# Shaping a minibinder against UDP-glycosyltransferase 83A1

The target was UDP-glycosyltransferase 83A1 from Pentapetalae, a group of flowering plants. The sequence used may represent just one domain of it.

Target sequence: MEHQLASQESRPHVLAVPFPAQGHVMPLMKLCQKIANRGIKVTFVNAEHIHAKLLVAMSDEDKKQHCIELTSIPDGLQTEEDRKKGLVESLRRTYPRNLTRLIEKINFENSDEKISCVIADTPLIGLIHDVPQKMGAELVAFQFGAAADIALVLQIPKLIQDGSLDTNGFAMKSDLISLSNEIPEWRRK

The site centred on a target strand running from Glu138 to Phe144, with loops and helices around it. One neighbouring helix carried Lys30, Lys34, Ile35 and Arg38, and another carried Ile150 and Leu154.

The starting 64-residue minibinder: SGSSAFIQIEERDGKEVATIPEIRRPNADDSVSEKARRTVAEIIEVVKDEYPVISVEVVIVGSN

Here is the predicted structure of the unmutated complex.
């Protein structure tokens, strides 16, 4: 069937993924509120500890009026001390799998409104870049704050394919993406 | 490797402004979901409606 026979309520569905640190969540949430106000379905994914703090801070009215579905995934760490030492390396290990599982669950539960786009903060782009493609969705990069080398960021997948970068380390001109060169399997847990 | 978009929002003089580079993919040959393309276009229209948009350079990707 080349076109959808569904009602006018078969809307696009966006998965929004902020970098899980202070200063990244609220700028993307603000954009997502504007997107959702235009009739686009939005699922907003935080790390579990941030999600819990957000839910405690929300009023009952905010919870009832959510145009945005809030959910969470683990970041692979238990304490803020551990996060200060190893957040990015833990995200490299955990977010691709956890986002894949989450998208599979969402698409199963919402077969008429499957995820068609992932919006992710630029520090995550090198970590998750193939997850949206594998799930049939586009990837939109989001940057809040000072300018970055946009041309370089957009070429990261090609640079990895060409061997100019590897999946574990980036030779970036800007500070958009700051990733560890460590790979969990190199550590031989 | 379908199309991707980049949305930058920054504060200038107490106001939030958006930068959305125009992406050129001269050798694009992937089958891209039409729904996914429409979704990206709708998001870009939301940004254009909600923020002052600064003119941006054309970025050429995958030019070989």
């Amino acid at each position: 069937m080349e076109h959808q026979l569904a009602s006018q309520e078969s809307r696009p569905h966006v998965l929004a993924v902020p970098f899980p640190a202070q200063g990244h969540v609220m700028p993307l949430m603000k954009l997502c509120q504007k997107i959702a106000n235009r009739g686009i379905k939005v699922t907003f994914v935080n790390a579990e500890h941030i999600h819990a703090k957000l839910l405690v801070a929300m009023s009952d009215e905010d919870k009832k009026q959510h145009c945005i579905e809030l959910t969470s995934i683990p970041d692979g760490l238990q304490t803020e001390e551990d996060r200060k030492k190893g957040l990015v390396e833990s995200l490299r290990r955990t977010y691709p799998r956890n986002l894949t599982r989450l998208i599979e669950k969402i698409n199963f539960e919402n077969s008429d409104e499957k995820i068609s786009c992932v919006i992710a903060d630029t520090p995550l782009i090198g970590l998750i870049h193939d997850v949206p493609q594998k799930m049939g969705a586009e990837l939109v990069a989001f940057q809040f704050g000072a300018a970055a080398d946009i041309a370089l960021v957009l070429q990261i997948p090609k640079l990895i394919q060409d061997g100019s970068l590897d999946t574990n380390g980036f030779a970036m001109k800007s500070d958009l993406i700051s990733l560890s060169n460590e790979i969990p399997e190199w550590r031989r847990k | 490797s379908g199309s991707s978009a980049f949305i930058q929002i920054e504060e200038r003089d107490g106001k939030e402004v958006a930068t959305i580079p125009e992406i050129r993919r001269p050798n694009a040959d992937d089958s891209v979901s039409e729904k996914a393309r429409r979704t990206v276009a709708e998001i870009i229209e939301v940004v254009k409606d909600e923020y002052p948009v600064i003119s941006v350079e054309v970025v050429i990707v995958g030019s070989n």

The binder's first strand paired with the target strand through backbone hydrogen bonds, while its helix lay across the target's Pro12, Cys117 and Ile35. Every structure and outcome here came from prediction, and no binding was measured.

## The first strand and the loop before it

Round 1 put methionine in place of the binder's Glu11, and the modelled interface was essentially unchanged. The glutamate had no stable partner, and the methionine only grazed the target's Phe144, probably too lightly to matter. The starting design stayed.

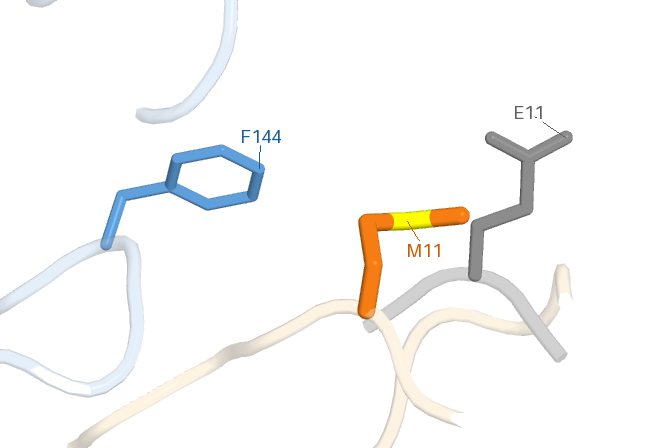
Methionine in place of Glu11 near the target's Phe144, with the old side chain gray, the new one orange and target residues blue. Here and below, any dashes link polar atoms that lie close in one sampled model; only those that persist from model to model count as bonds in the text.

With isoleucine in place of the binder's Gly2, round 2 left predicted binding about level. The glycine had made no lasting contact, whereas the isoleucine lay against the target's Leu154, Gln155 and Lys158. These contacts brought no evident benefit, and the swap was dropped.

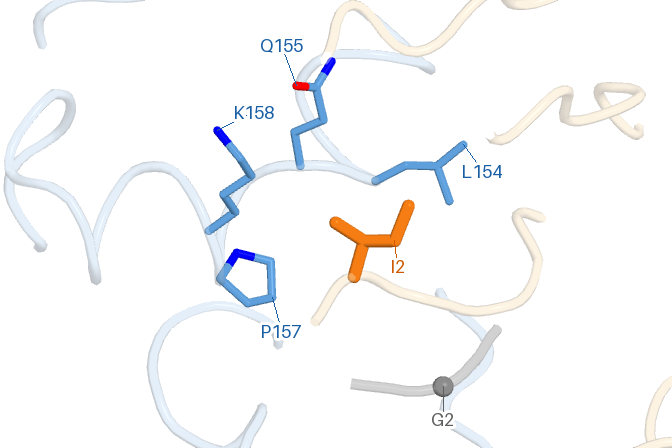
Isoleucine in place of Gly2 near the target's Leu154, Gln155 and Lys158, with the old binder laid onto the new pose.

In round 3, proline in place of the binder's Ser3 was predicted to strengthen binding. The serine had merely brushed the target's Leu139. The proline nestled against Ile125, Leu139, Ala141 and Leu154, and the binder's Gln8 gained contact with the target's Ala147. A nonpolar ring plausibly suited this greasy patch, and its rigidity may have steadied the loop leading into the strand. This became the best design so far.

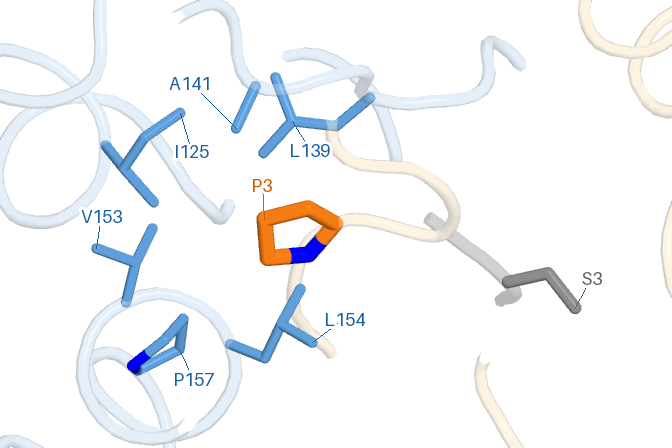
Proline in place of Ser3 among the target's Ile125, Leu139, Ala141 and Leu154, with the old binder laid onto the new pose.

## The strand and the helix

Round 4 gave the binder asparagine in place of Gln8, leucine in place of Lys35 and isoleucine in place of Val46. The modelled interaction held steady, and none was kept. The asparagine retained a hydrogen bond to the target's Gly145 backbone and traded one to Ala146 for one to Gln143. The leucine exchanged a hydrogen bond to the target's Ser10 for packing against Ser10, Arg11, Pro12 and Ser116, while the isoleucine met the same partners as the valine. The binder's Pro3 lost touch with the target's Leu154, so gains and losses may have cancelled.

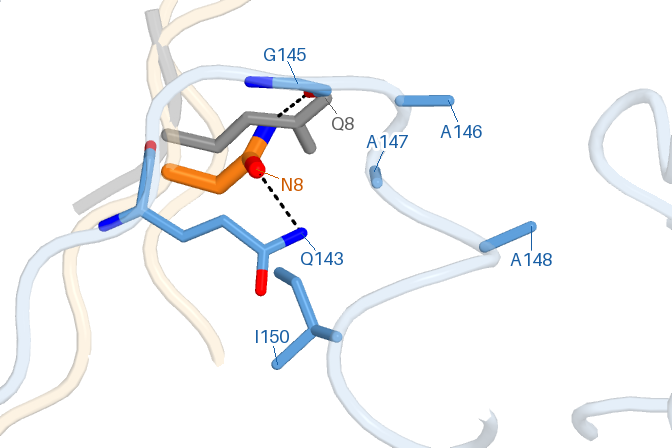
Asparagine in place of Gln8 beside the target's Gln143, Gly145, Ala147 and Ile150.

Round 5 tried isoleucine in place of the binder's Val46 alone, with no real change in the modelled interface. The valine had touched the target's Lys34, Ile35 and Arg38, and the isoleucine kept the latter two. Either branched side chain seemed adequate, and valine stayed.

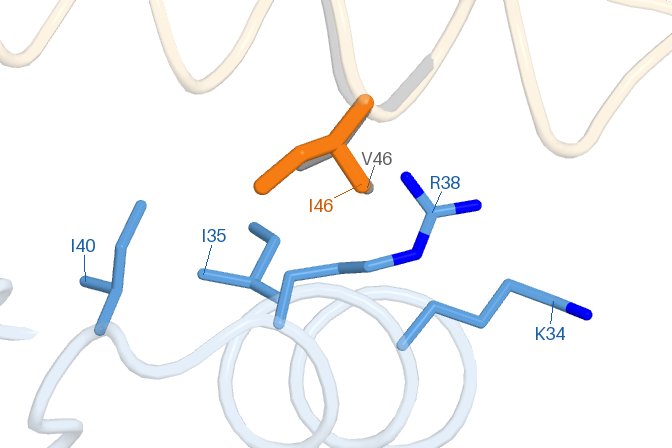
Isoleucine in place of Val46 near the target's Lys34, Ile35 and Arg38.

For round 6, the binder received lysine in place of Ile7, tryptophan in place of Ile43 and tyrosine in place of Glu50. The modelled interface deteriorated sharply, leaving no reliable placement from which to read new contacts. Ile7 had rested on the target's Val140 and Phe142, Ile43 on Val14, Ile35 and Cys117, and Glu50 had formed salt bridges with Lys34 and Arg38. A charge on a nonpolar surface, an oversized ring or the lost salt bridges could each have contributed. All three were discarded.

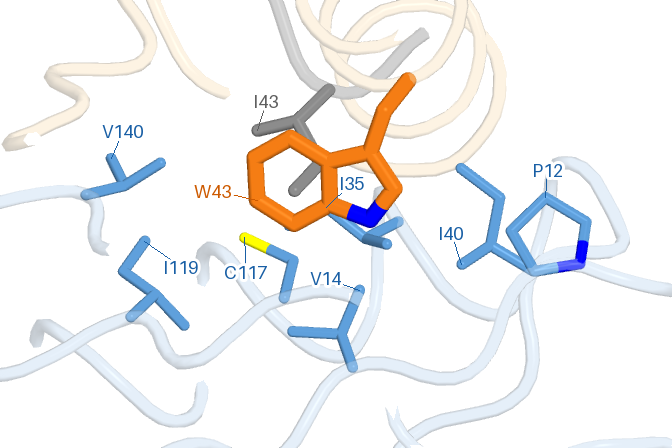
Tryptophan in place of Ile43 among the target's Val14, Ile35 and Cys117, with the variant laid onto the earlier design's pose.

Round 7 combined tyrosine in place of the binder's Phe6, alanine in place of Ile7 and proline in place of Asp49. The modelled interaction got much weaker, again without a trustworthy pose, and the set was rejected. Phe6 had occupied a largely nonpolar patch including the target's Ala141, Ile150 and Val153, where a hydroxyl might fit poorly. Alanine probably could not cover Val140 and Phe142 as Ile7 had. Proline removed the charge that paired with the target's Arg38 and may have distorted the binder's helix. No single swap could be blamed.

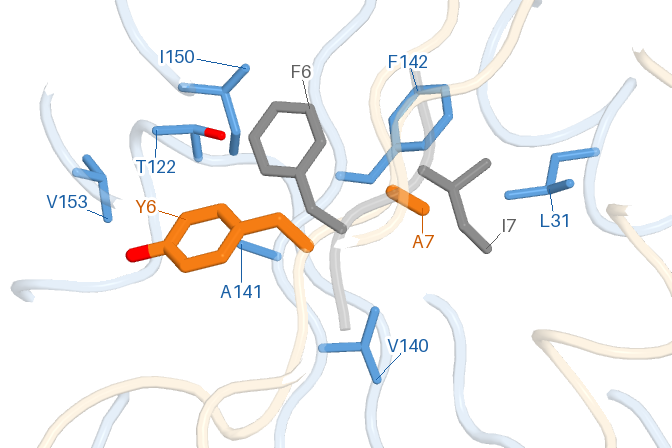
Tyrosine in place of Phe6 and alanine in place of Ile7 near the target's Val140, Ala141, Phe142 and Ile150.

In round 8, tyrosine in place of the binder's Arg25, aspartate in place of Ala36 and isoleucine in place of Asp49 were together predicted to weaken binding. Position 25 lost a faint contact with the target's Leu154. The aspartate sat against the target's Glu138, as the alanine had, but now brought like charges together. The isoleucine still touched the target's Arg38 without the salt bridge, and the binder's Ser4 lost a hydrogen bond to the target's Leu139 backbone. Less favourable electrostatics was a plausible cause, and the swaps were dropped.

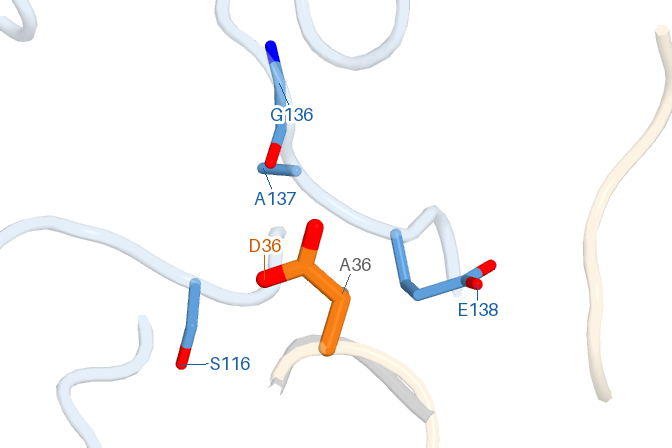
Aspartate in place of Ala36 near the target's Ser116 and Glu138.

## The rim of the interface

Round 9 returned to methionine in place of the binder's Glu11, now alongside Pro3, and predicted binding stayed much the same. Where the glutamate had no regular partner, the methionine again just skimmed the target's Phe144. It was not retained.

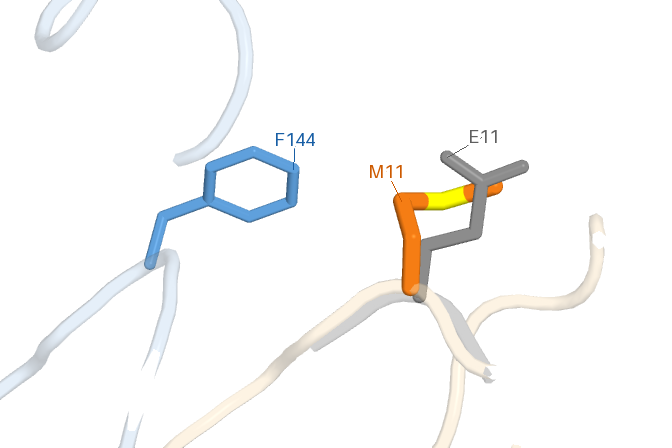
Methionine in place of Glu11 beside the target's Phe144.

Lysine in place of the binder's Asn64, in round 10, made no appreciable difference to the modelled interaction. This terminal asparagine had only glanced off the target's Lys158, and the lysine found no lasting partner. Little seemed at stake here, and asparagine stayed.

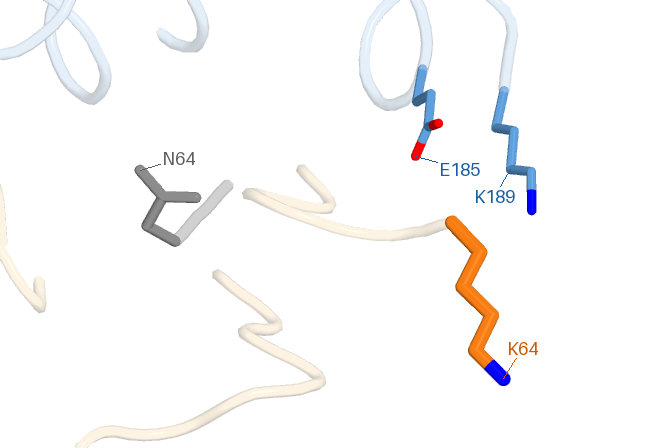
Lysine in place of Asn64 with the target's Glu185 and Lys189, the old binder laid onto the new pose.

Round 11 put methionine in place of Glu22 on the binder's second strand, and the modelled interface neither improved nor deteriorated. The glutamate had no steady contact, and the methionine scarcely reached the target's Leu154, probably burying little surface. The swap was set aside.

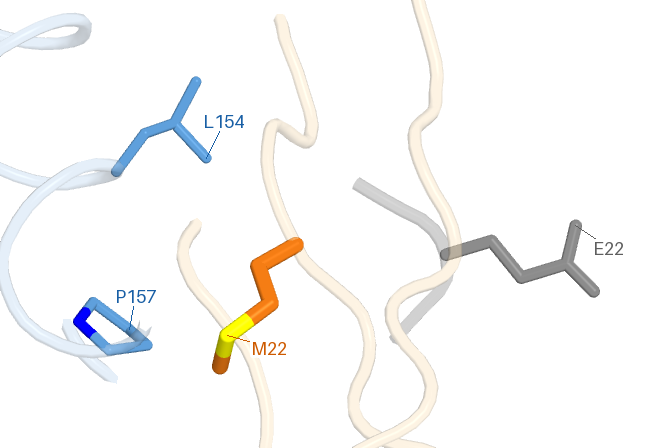
Methionine in place of Glu22 near the target's Leu154 and Pro157, with the old binder laid onto the new pose.

## The two ends of the helix

Round 12 introduced arginine in place of the binder's Lys35, leucine in place of Glu50 and methionine in place of Val61. Predicted binding was about the same, so none was adopted. Where the lysine had bonded to the target's Ser10, the arginine hydrogen-bonded to the backbones of Ser10, Arg11 and Lys114. The leucine still touched the target's Lys34 and Arg38 but gave up both salt bridges, and position 61 lost a light contact with Gln155. The binder also shifted, making the effects hard to separate.

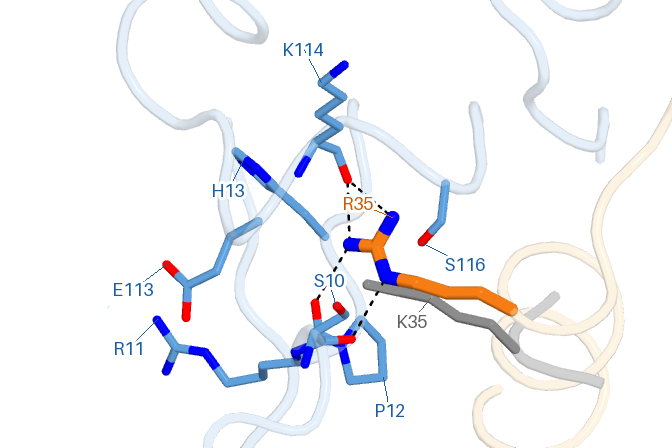
Arginine in place of Lys35 near the target's Ser10, Arg11, Lys114 and Ser116.

With only asparagine in place of the binder's Glu50, round 13 also left the modelled interaction level. The salt bridges to the target's Lys34 and Arg38 vanished, leaving just packing against Lys34. Those charge pairs therefore seemed dispensable, perhaps because water competed for them. Glutamate nevertheless stayed.

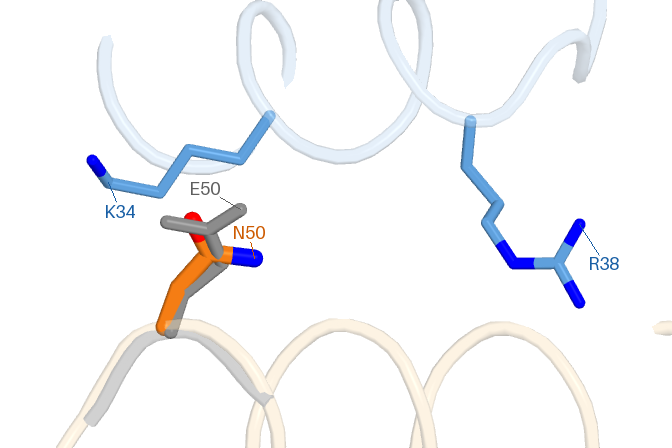
Asparagine in place of Glu50 beside the target's Lys34 and Arg38.

## The middle of the paired strand

In round 14, with threonine in place of the binder's Ile7, the modelled interface deteriorated. The backbone hydrogen bonds to the target's Ala141 and Gln143 survived, but the packing against Val140 and Phe142 disappeared and the binder shifted. Threonine suits strands well, yet it is smaller and more polar, so the loss of nonpolar cover was the likely cause. That reading also fitted the lysine and alanine tried here in combinations. Isoleucine stayed.

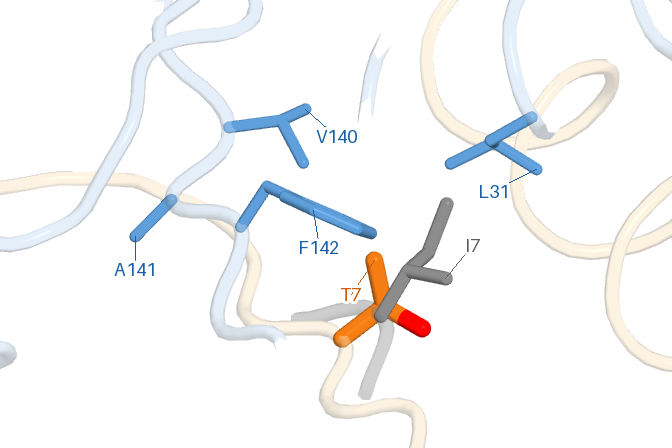
Threonine in place of Ile7 beside the target's Val140, Ala141 and Phe142.

## The helix and the outer strands

Round 15 brought valine in place of the binder's Pro21, isoleucine in place of Lys35 and isoleucine in place of Val58. The modelled interaction got stronger, and all three entered the best design so far. Position 35 traded its hydrogen bond to the target's Ser10 for packing against Ser10, Pro12 and Ser116, while the binder's Arg38 picked up a hydrogen bond to that Ser10 backbone. Positions 21 and 58 lost their contacts with the target's Ile150 and Leu154, respectively.

The new packing may have helped, but leucine at position 35 had made similar contacts in round 4 without a net gain. Valine and isoleucine may also have stabilised the binder's strands. No swap could be credited individually.

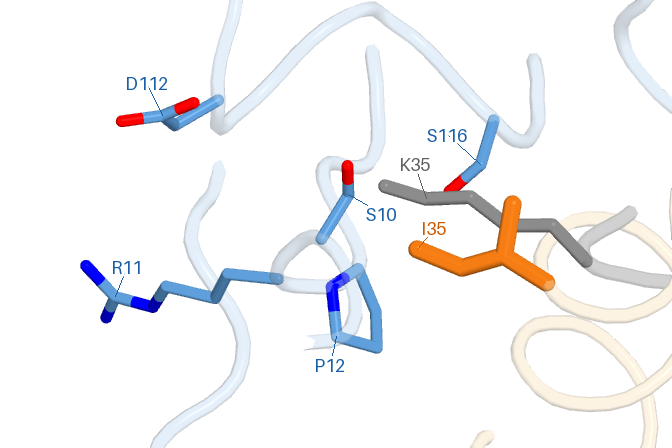
Isoleucine in place of Lys35 near the target's Ser10, Pro12 and Ser116.

Round 16 placed tyrosine in place of the binder's Glu57, and the modelled interface stayed comparable. Unlike the unengaged glutamate, the tyrosine reached the target's Leu179. However, the binder moved and its Gln8 left the target's Ala147, possibly offsetting that contact. The swap was not kept.

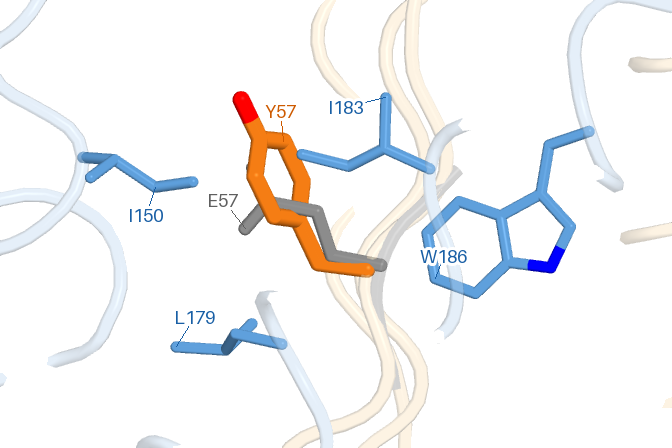
Tyrosine in place of Glu57 near the target's Leu179, Ile183 and Trp186, with the old binder laid onto the new pose.

Glutamate in place of the binder's Val21, in round 17, left predicted binding largely unaltered. It reached the target's Ile150, which the valine had not, while the binder's Arg38 lost its hydrogen bond to the target's Ser10. The position appeared tolerant, and valine remained.

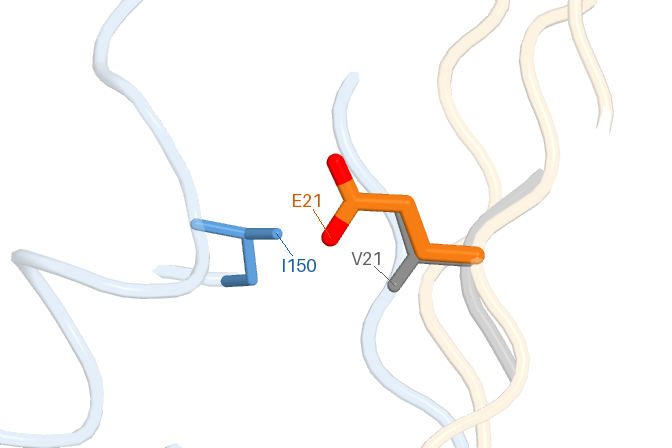
Glutamate in place of Val21 beside the target's Ile150.

## The whole interface

The best design overall came from round 15, carrying Pro3, Val21, Ile35 and Ile58. Its modelled interface was confidently placed and greatly improved over the start.

Final sequence: SGPSAFIQIEERDGKEVATIVEIRRPNADDSVSEIARRTVAEIIEVVKDEYPVISVEIVIVGSN

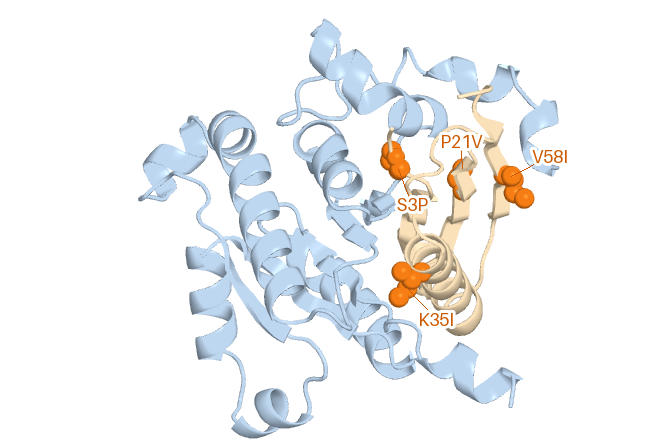
The final complex, with the target pale blue, the binder pale orange and the side chains that differ from the start as orange spheres.

The predictions favoured a binder strand paired with the target's Ala141, Gln143 and Gly145 backbone and backed by nonpolar side chains. The clearest single-swap evidence supported proline at binder position 3, against the target's Ile125, Leu139 and Ala141, and isoleucine at position 7, over Val140 and Phe142. The binder's Phe6 and Ile9 extended that packing, though neither was tested alone.

Along the binder's helix, the favoured design had branched nonpolar residues at position 35, against the target's Pro12, at 43, against Val14, Ile35 and Cys117, and at 46, where valine or isoleucine served. Glu50's salt bridges appeared optional, and extra contacts at the rim brought little.

The predictions argued most directly against a smaller or polar side chain at binder position 7. From combined swaps alone, they also suggested caution with a hydroxyl on Phe6, a bulky ring at 43, an acid at 36 facing the target's Glu138, and removal of Asp49's pairing with the target's Arg38.